Engineer: The target is GTP cyclohydrolase 1 from Saccharolobus islandicus: MQKTELDDQKLVEEIARRIREILELLGENPEREGLKETPERVAKALLEMTSGLRTPPPQIKVFSLGEDGEVYEKNQIVLIKDVNFSSLCEHHMLPIIGKIHVAYIVSNSGKVAGFSKIIRIVNYYSSRLQIQERLVEQIADAIMNSEIKPKGVMVIGNAIHMCSYVRGVKDKEAKLVSVAYRGLFKTNRALQNHVFRLLDNANKVNLL

The starting design is a 64-residue minibinder: GFRIDLSALDGDDYTVYIFDEDDERYIIIRYRDKDDGDEYTIIIVYDKDDNRYVEVIITKLFDN

How does it sit on the target?

Analyst: It has four strands, but no reliable placement against the target. All structures and binding changes here come from a computational model that scores predicted interfaces, not from measurement.

Engineer: What does D5T/E21Y/E24N/R52V do to the binder?

Analyst: It is probably inferior by the score. Four charges disappear from a loop and three strands, and the binder still has no dependable pose.

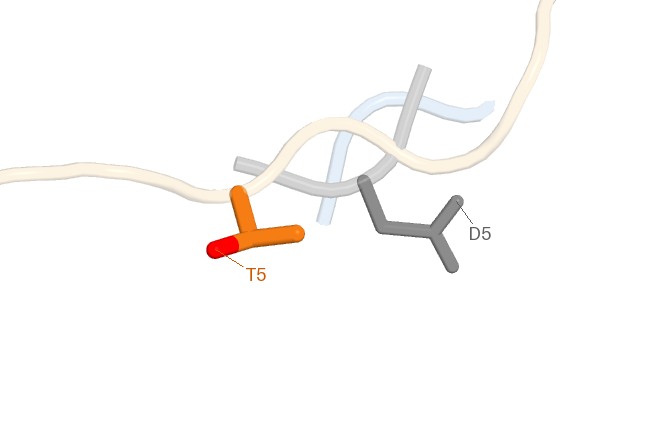
D5T is shown with the old binder overlaid on the new pose, old side chain gray and new orange, with no target residue (blue in close-ups) near enough to draw. Dashes in these pictures mark polar contacts in a single prediction; a bond that most other predictions lack is treated as absent in the text.

Engineer: And D50Y alone?

Analyst: Probably inferior to the start as well. An aromatic ring replaces a loop acid, with no trustworthy contacts to explain the result.

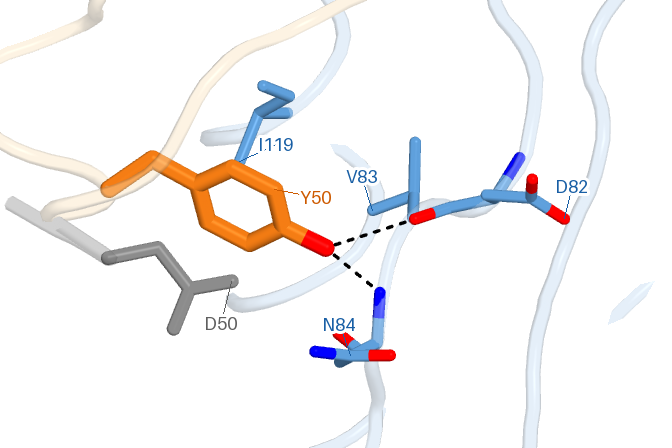
D50Y is shown with target Asp82, Val83, Asn84 and Ile119.

Engineer: How about R3K/I4V/E24Q/V54I?

Analyst: It is predicted to bind worse, with some doubt. These mild changes in the N-terminal loop and strands 2 and 4 leave the placement unresolved.

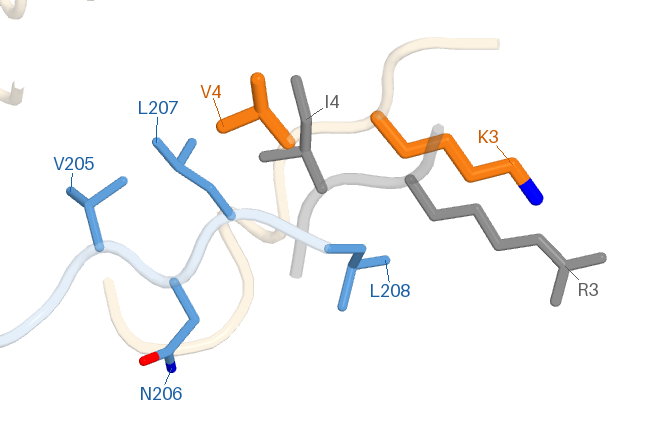
R3K/I4V appears beside target Val205 through Leu208.

Engineer: What about E21W/E24Y/R30L/D50H?

Analyst: That variant is likely inferior by the score. Trading charges for rings and a leucine in strands 1 and 2 and a loop yields no defined interface.

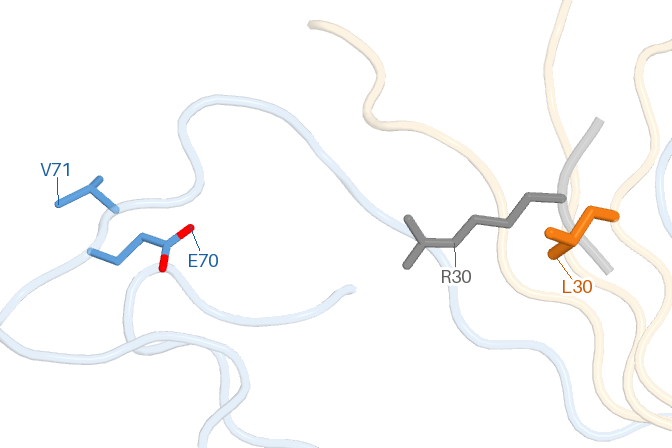
R30L is drawn with target Glu70 and Val71.

Engineer: And R3Q by itself?

Analyst: Predicted binding is about the same. The loop loses a positive charge, the pose stays uncertain, and the start remains the working design.

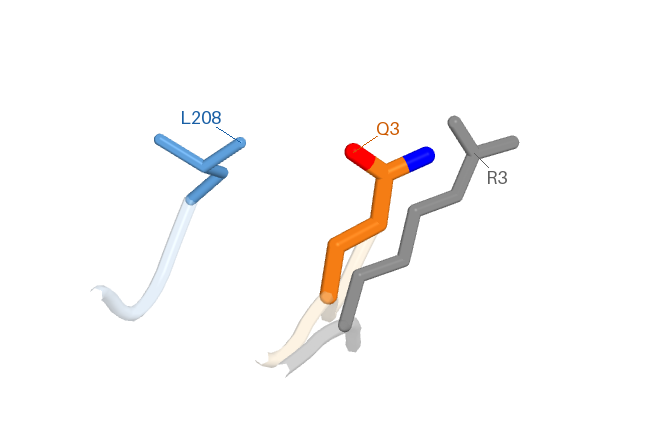
R3Q is shown beside target Leu208.

Engineer: How does F2V/I29F/R30N/R52K fare?

Analyst: By the score, it is probably inferior. The N-terminal loop loses a ring and strand 2 gains one, but no clear pose shows what that does.

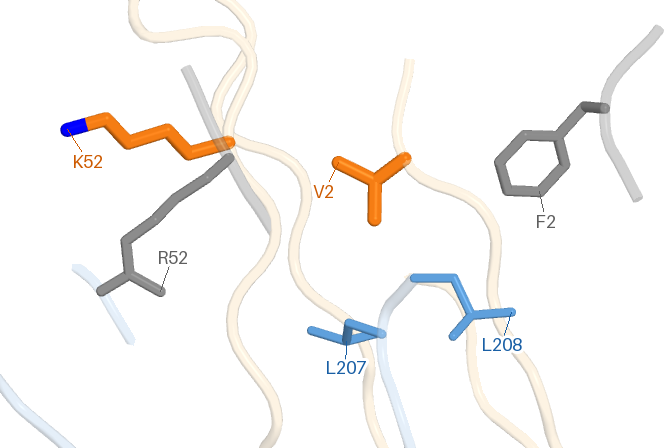
F2V/R52K is overlaid near target Leu207 and Leu208.

Engineer: What of I29F/D47L/R52Y/I58Q?

Analyst: It too is predicted to bind worse, though not with certainty. These changes across strands 2 to 4 give no credible placement, so none is kept.

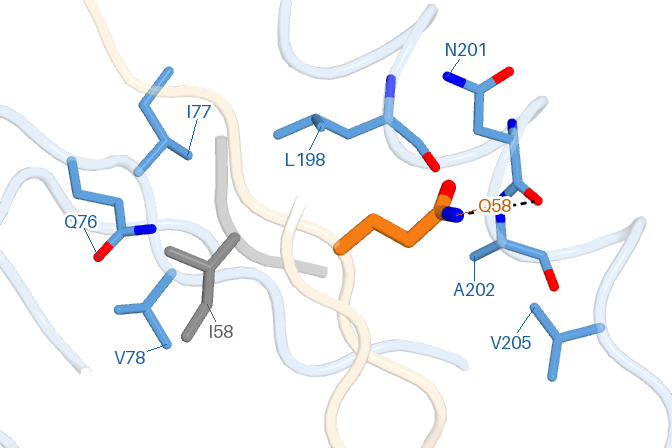
I58Q appears with target residues including Gln76, Ile77 and Val78.

Engineer: And R3Q/D38Y/I42N/V54I?

Analyst: This is predicted to bind better and becomes the working design, now with a defined pose. Binder Gln3 rests against target Leu208, and their backbones hydrogen-bond. On strand 3, Tyr38 meets target His194, while Asn42 hydrogen-bonds to target Asn203 and touches Val205. On strand 4, Ile54 lies against the target's hydrophobic Phe115 and Ile119.

R3Q alone made no difference and V54I appeared in a probable loser, so the strand 3 changes may matter, but neither is isolated.

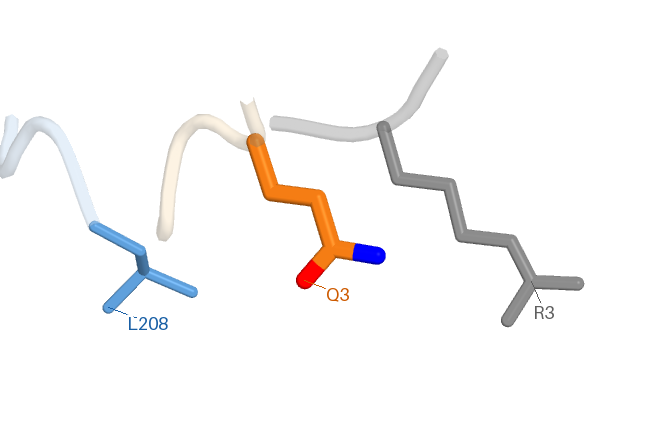
R3Q is overlaid beside target Leu208.

Engineer: What does F62S do?

Analyst: It is superior by the score and is carried forward. Neither side chain at this loop position keeps a steady hold on the target, and binder Tyr53 loses contact with target Leu207, so the contacts don't explain the gain.

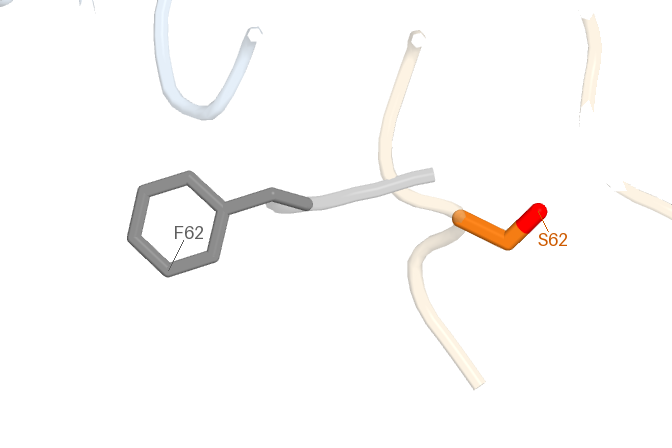
F62S is overlaid, with no target residue close enough to draw.

Engineer: How about Q3S/I29R/Y40H/K60R?

Analyst: That is predicted to bind far worse, and the pose becomes unreliable. Binder Ile29 had covered target Val205, Tyr40 lay against target His194 and Leu198, and Lys60 formed a salt bridge with target Glu73. Putting a charge against Val205 is one plausible cause among the four changes.

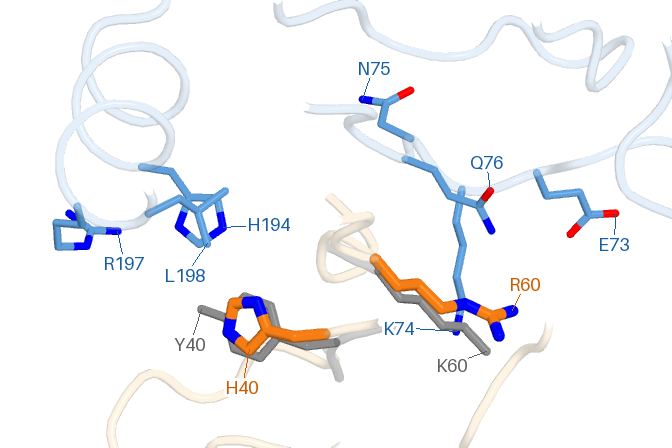
K60R and Y40H appear with target residues including Glu73, His194 and Leu198.

Engineer: And N42W?

Analyst: Far inferior by the score. Binder Asn42 offered a small polar group to target Asn203 while fitting against Val205. Tryptophan is presumably too bulky there, and this change alone is enough to unsettle the pose.

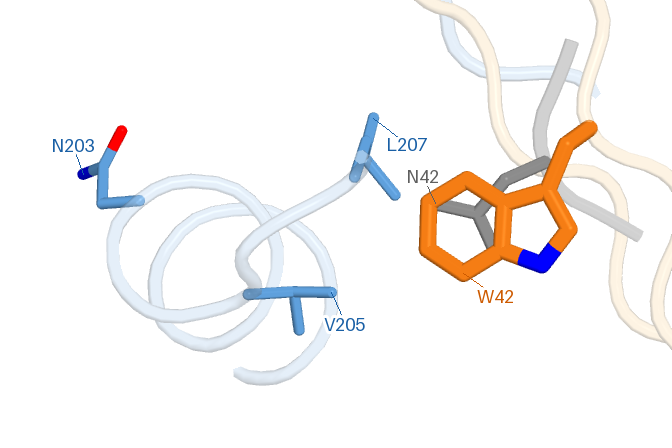
N42W is shown with target Asn203, Val205 and Leu207.

Engineer: What happens with D33E/I57Y/T59Q/K60R?

Analyst: Predicted binding is far worse, with no dependable placement. In the working design, Ile57 and Thr59 pair their backbones with target Leu79 and Ile77, and binder Asp33 forms a salt bridge with target Lys204. Isoleucine and threonine are beta-branched and favor strands, so replacing both may disturb the pairing.

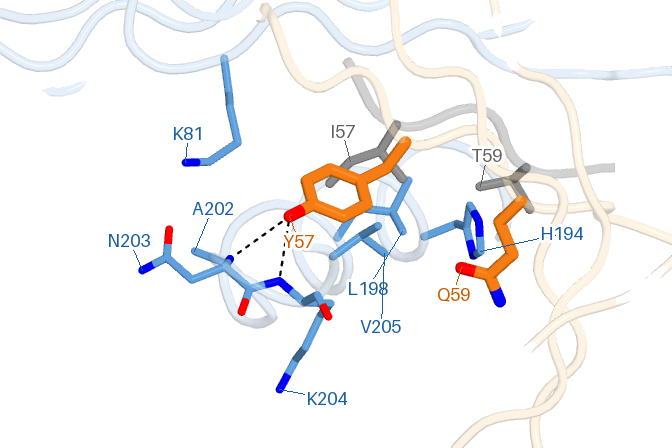
I57Y/T59Q is drawn with target residues including Lys81, His194 and Leu198.

Engineer: And I4V/Y38L/V45T/E55M?

Analyst: It is about level by the score, so the working design stays. Binder Met55 keeps the backbone bond to target Lys81, removes a like charge near Asp82 and adds contact with Val205 and Asn206. However, binder Leu38 only grazes target His194, and Tyr40 loses touch with that histidine. These and other gains and losses may cancel.

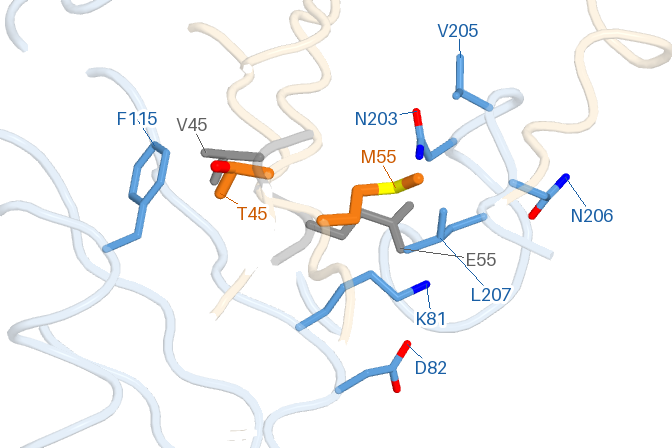
E55M and V45T appear with target residues including Lys81, Asp82 and Phe115.

Engineer: What about Y40D/N42V/I58L/T59I?

Analyst: This variant is far inferior by the score and cannot be placed reliably. It removes the binder side chains that hydrogen-bond to target Asn203 and His194, and swaps the ring against target Leu198 for an acid. Any of these could contribute.

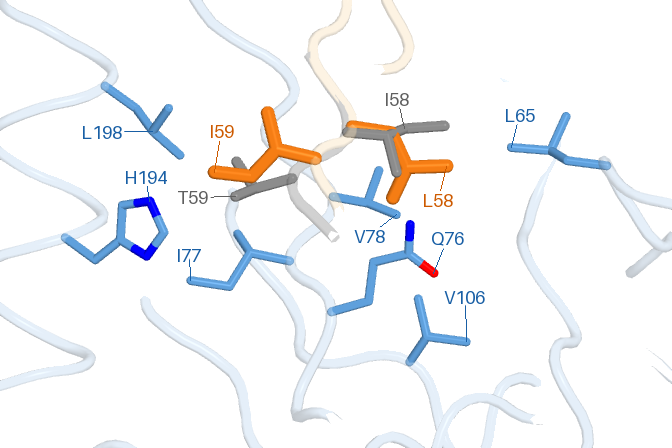
T59I and I58L are shown with target residues including Gln76, Ile77 and His194.

Engineer: And Y40I/I44Y/I58W/L61N?

Analyst: It is predicted to bind far worse, with the pose uncertain. Besides Tyr40's contacts, binder Ile44 had met target Leu207, Ile58 target Tyr72 and Gln76, and Leu61 target Asn75, Ile77 and Leu191. Larger rings may crowd these sites, while asparagine gives up hydrophobic surface.

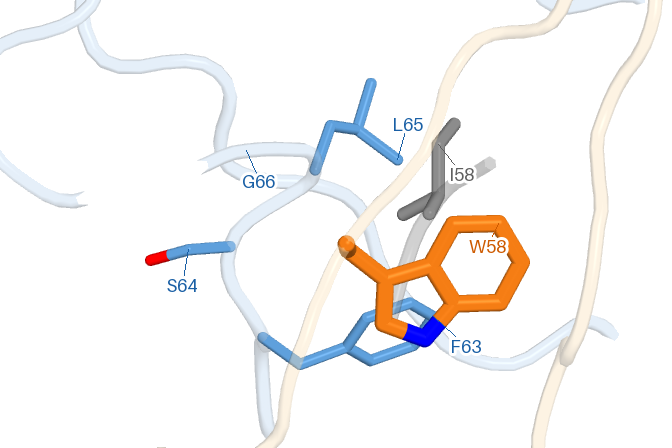
I58W is overlaid near target Phe63 through Gly66.

Engineer: What does R52Q do?

Analyst: It is inferior by the score. On strand 4, Arg52 only brushed target Asp82 through Asn84 and Ile119, whereas Gln52 hydrogen-bonds to target Asn84. Contacts with target Leu65 and Phe115 also appear, but target His194 loses its packing with binder Tyr40 and its hydrogen bond with Thr59, which may outweigh the gains.

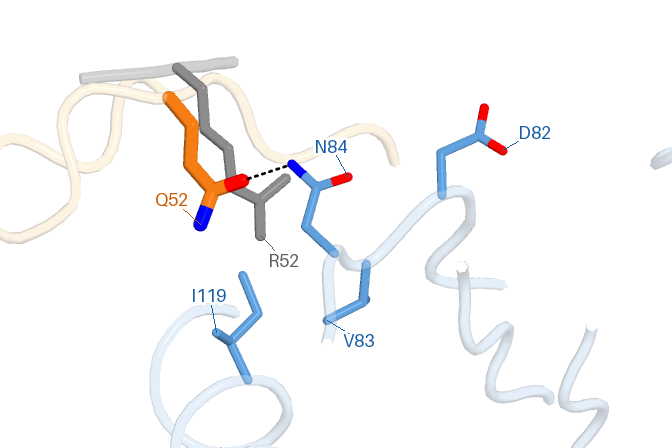
R52Q appears with target Asp82, Val83, Asn84 and Ile119.

Engineer: How does Q3Y/E55Y/V56F/I57W fare?

Analyst: The prediction is far worse binding and no settled pose. Binder residues 55 to 57 run along target Leu79 to Lys81, with Val56 against target Ile80 and Phe115. Three consecutive aromatics may be too large for that seam.

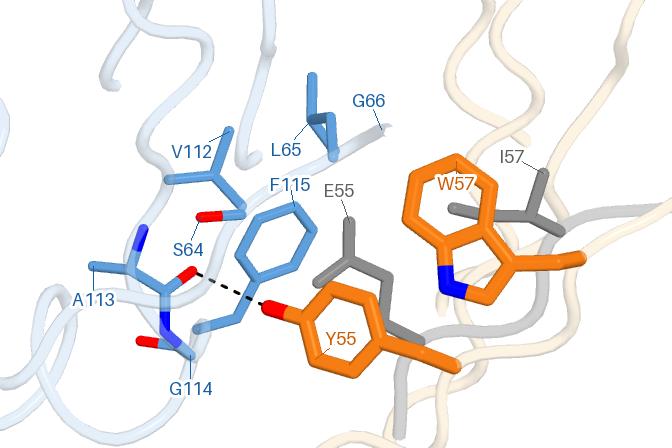
E55Y/I57W is overlaid near target residues including Leu65, Val112 and Phe115.

Engineer: And Y31L?

Analyst: By the score it is far inferior, and the placement is lost. From strand 2, Tyr31 hydrogen-bonded to target Asn203 and the Lys204 backbone while lying against Lys204 and Val205. Leucine has neither hydroxyl nor ring, which likely explains the drop.

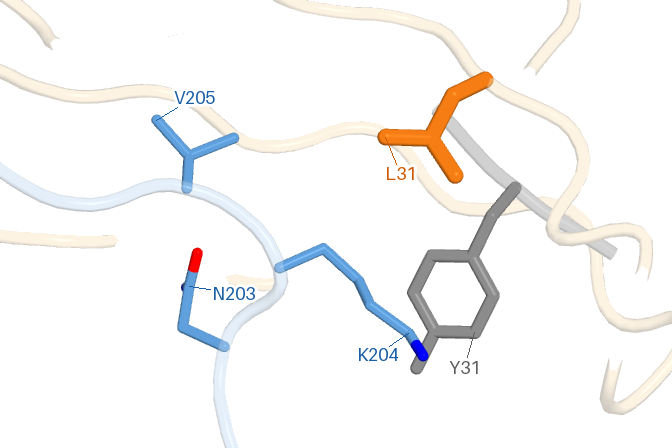
Y31L is shown with target Asn203, Lys204 and Val205.

Engineer: What about D12Y/I28V/D50Y/R52Q?

Analyst: It is predicted to bind better and becomes the working design. Binder loop residue Asp50 hardly reached target Ile119, whereas Tyr50 spreads over the target helix at Ile119, Arg120 and Asn123. Binder Tyr12 replaces a salt bridge to target Lys204 with packing, Gln52 hydrogen-bonds to the target Asn84 backbone, and position 28 still makes no lasting contact.

R52Q alone was inferior, so its companions seem to compensate. Tyr50 is a plausible contributor, though not isolated here. D50Y probably hurt the starting design, perhaps because no defined pose held the ring against that helix.

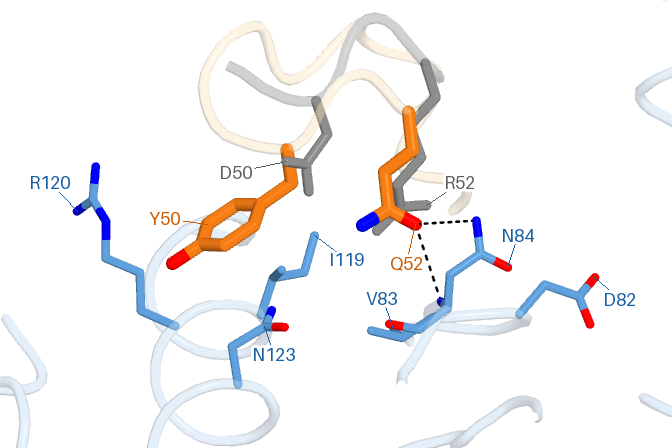
R52Q and D50Y appear with target residues including Asn84, Ile119, Arg120 and Asn123.

Engineer: Which design is best overall?

Analyst: The one carrying R3Q/D12Y/I28V/D38Y/I42N/D50Y/R52Q/V54I/F62S. It is predicted to bind far better than the start, with moderate confidence in its interface. Its sequence is: GFQIDLSALDGYDYTVYIFDEDDERYIVIRYRDKDDGYEYTNIIVYDKDYNQYIEVIITKLSDN

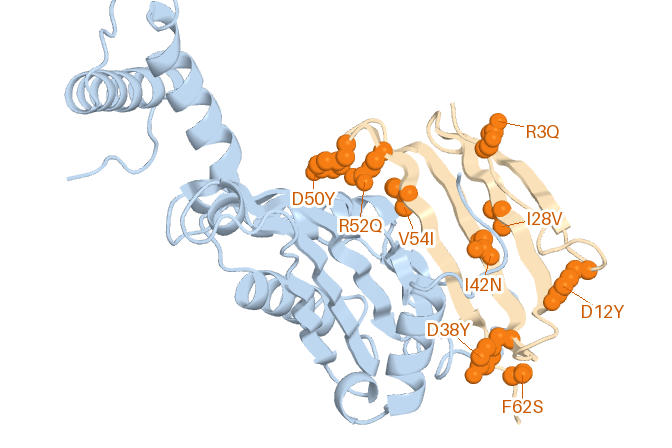
The final complex shows the target in pale blue and the binder in pale orange, with side chains that differ from the start as orange spheres.

Engineer: What does this target want from a binder?

Analyst: The predictions favor a strand that pairs with target Ile77, Leu79 and Lys81 through the backbones of binder Thr59, Ile57 and Glu55. Compact hydrophobic side chains at binder positions 54 and 56 cover target Phe115. Binder Tyr40 and the Thr59 hydroxyl engage target His194, and Tyr50 lies on the target helix around Ile119.

They also favor holding the target's tail, Asn203 to Leu208, with a hydrogen-bonding ring at binder position 31, a small asparagine at 42, a hydrophobic residue at 29 and acids near target Lys204. Single changes argue most clearly against leucine at 31 and tryptophan at 42. Combined changes suggest, less firmly, avoiding large aromatics at binder positions 55 to 58 and charges at 29 or 40.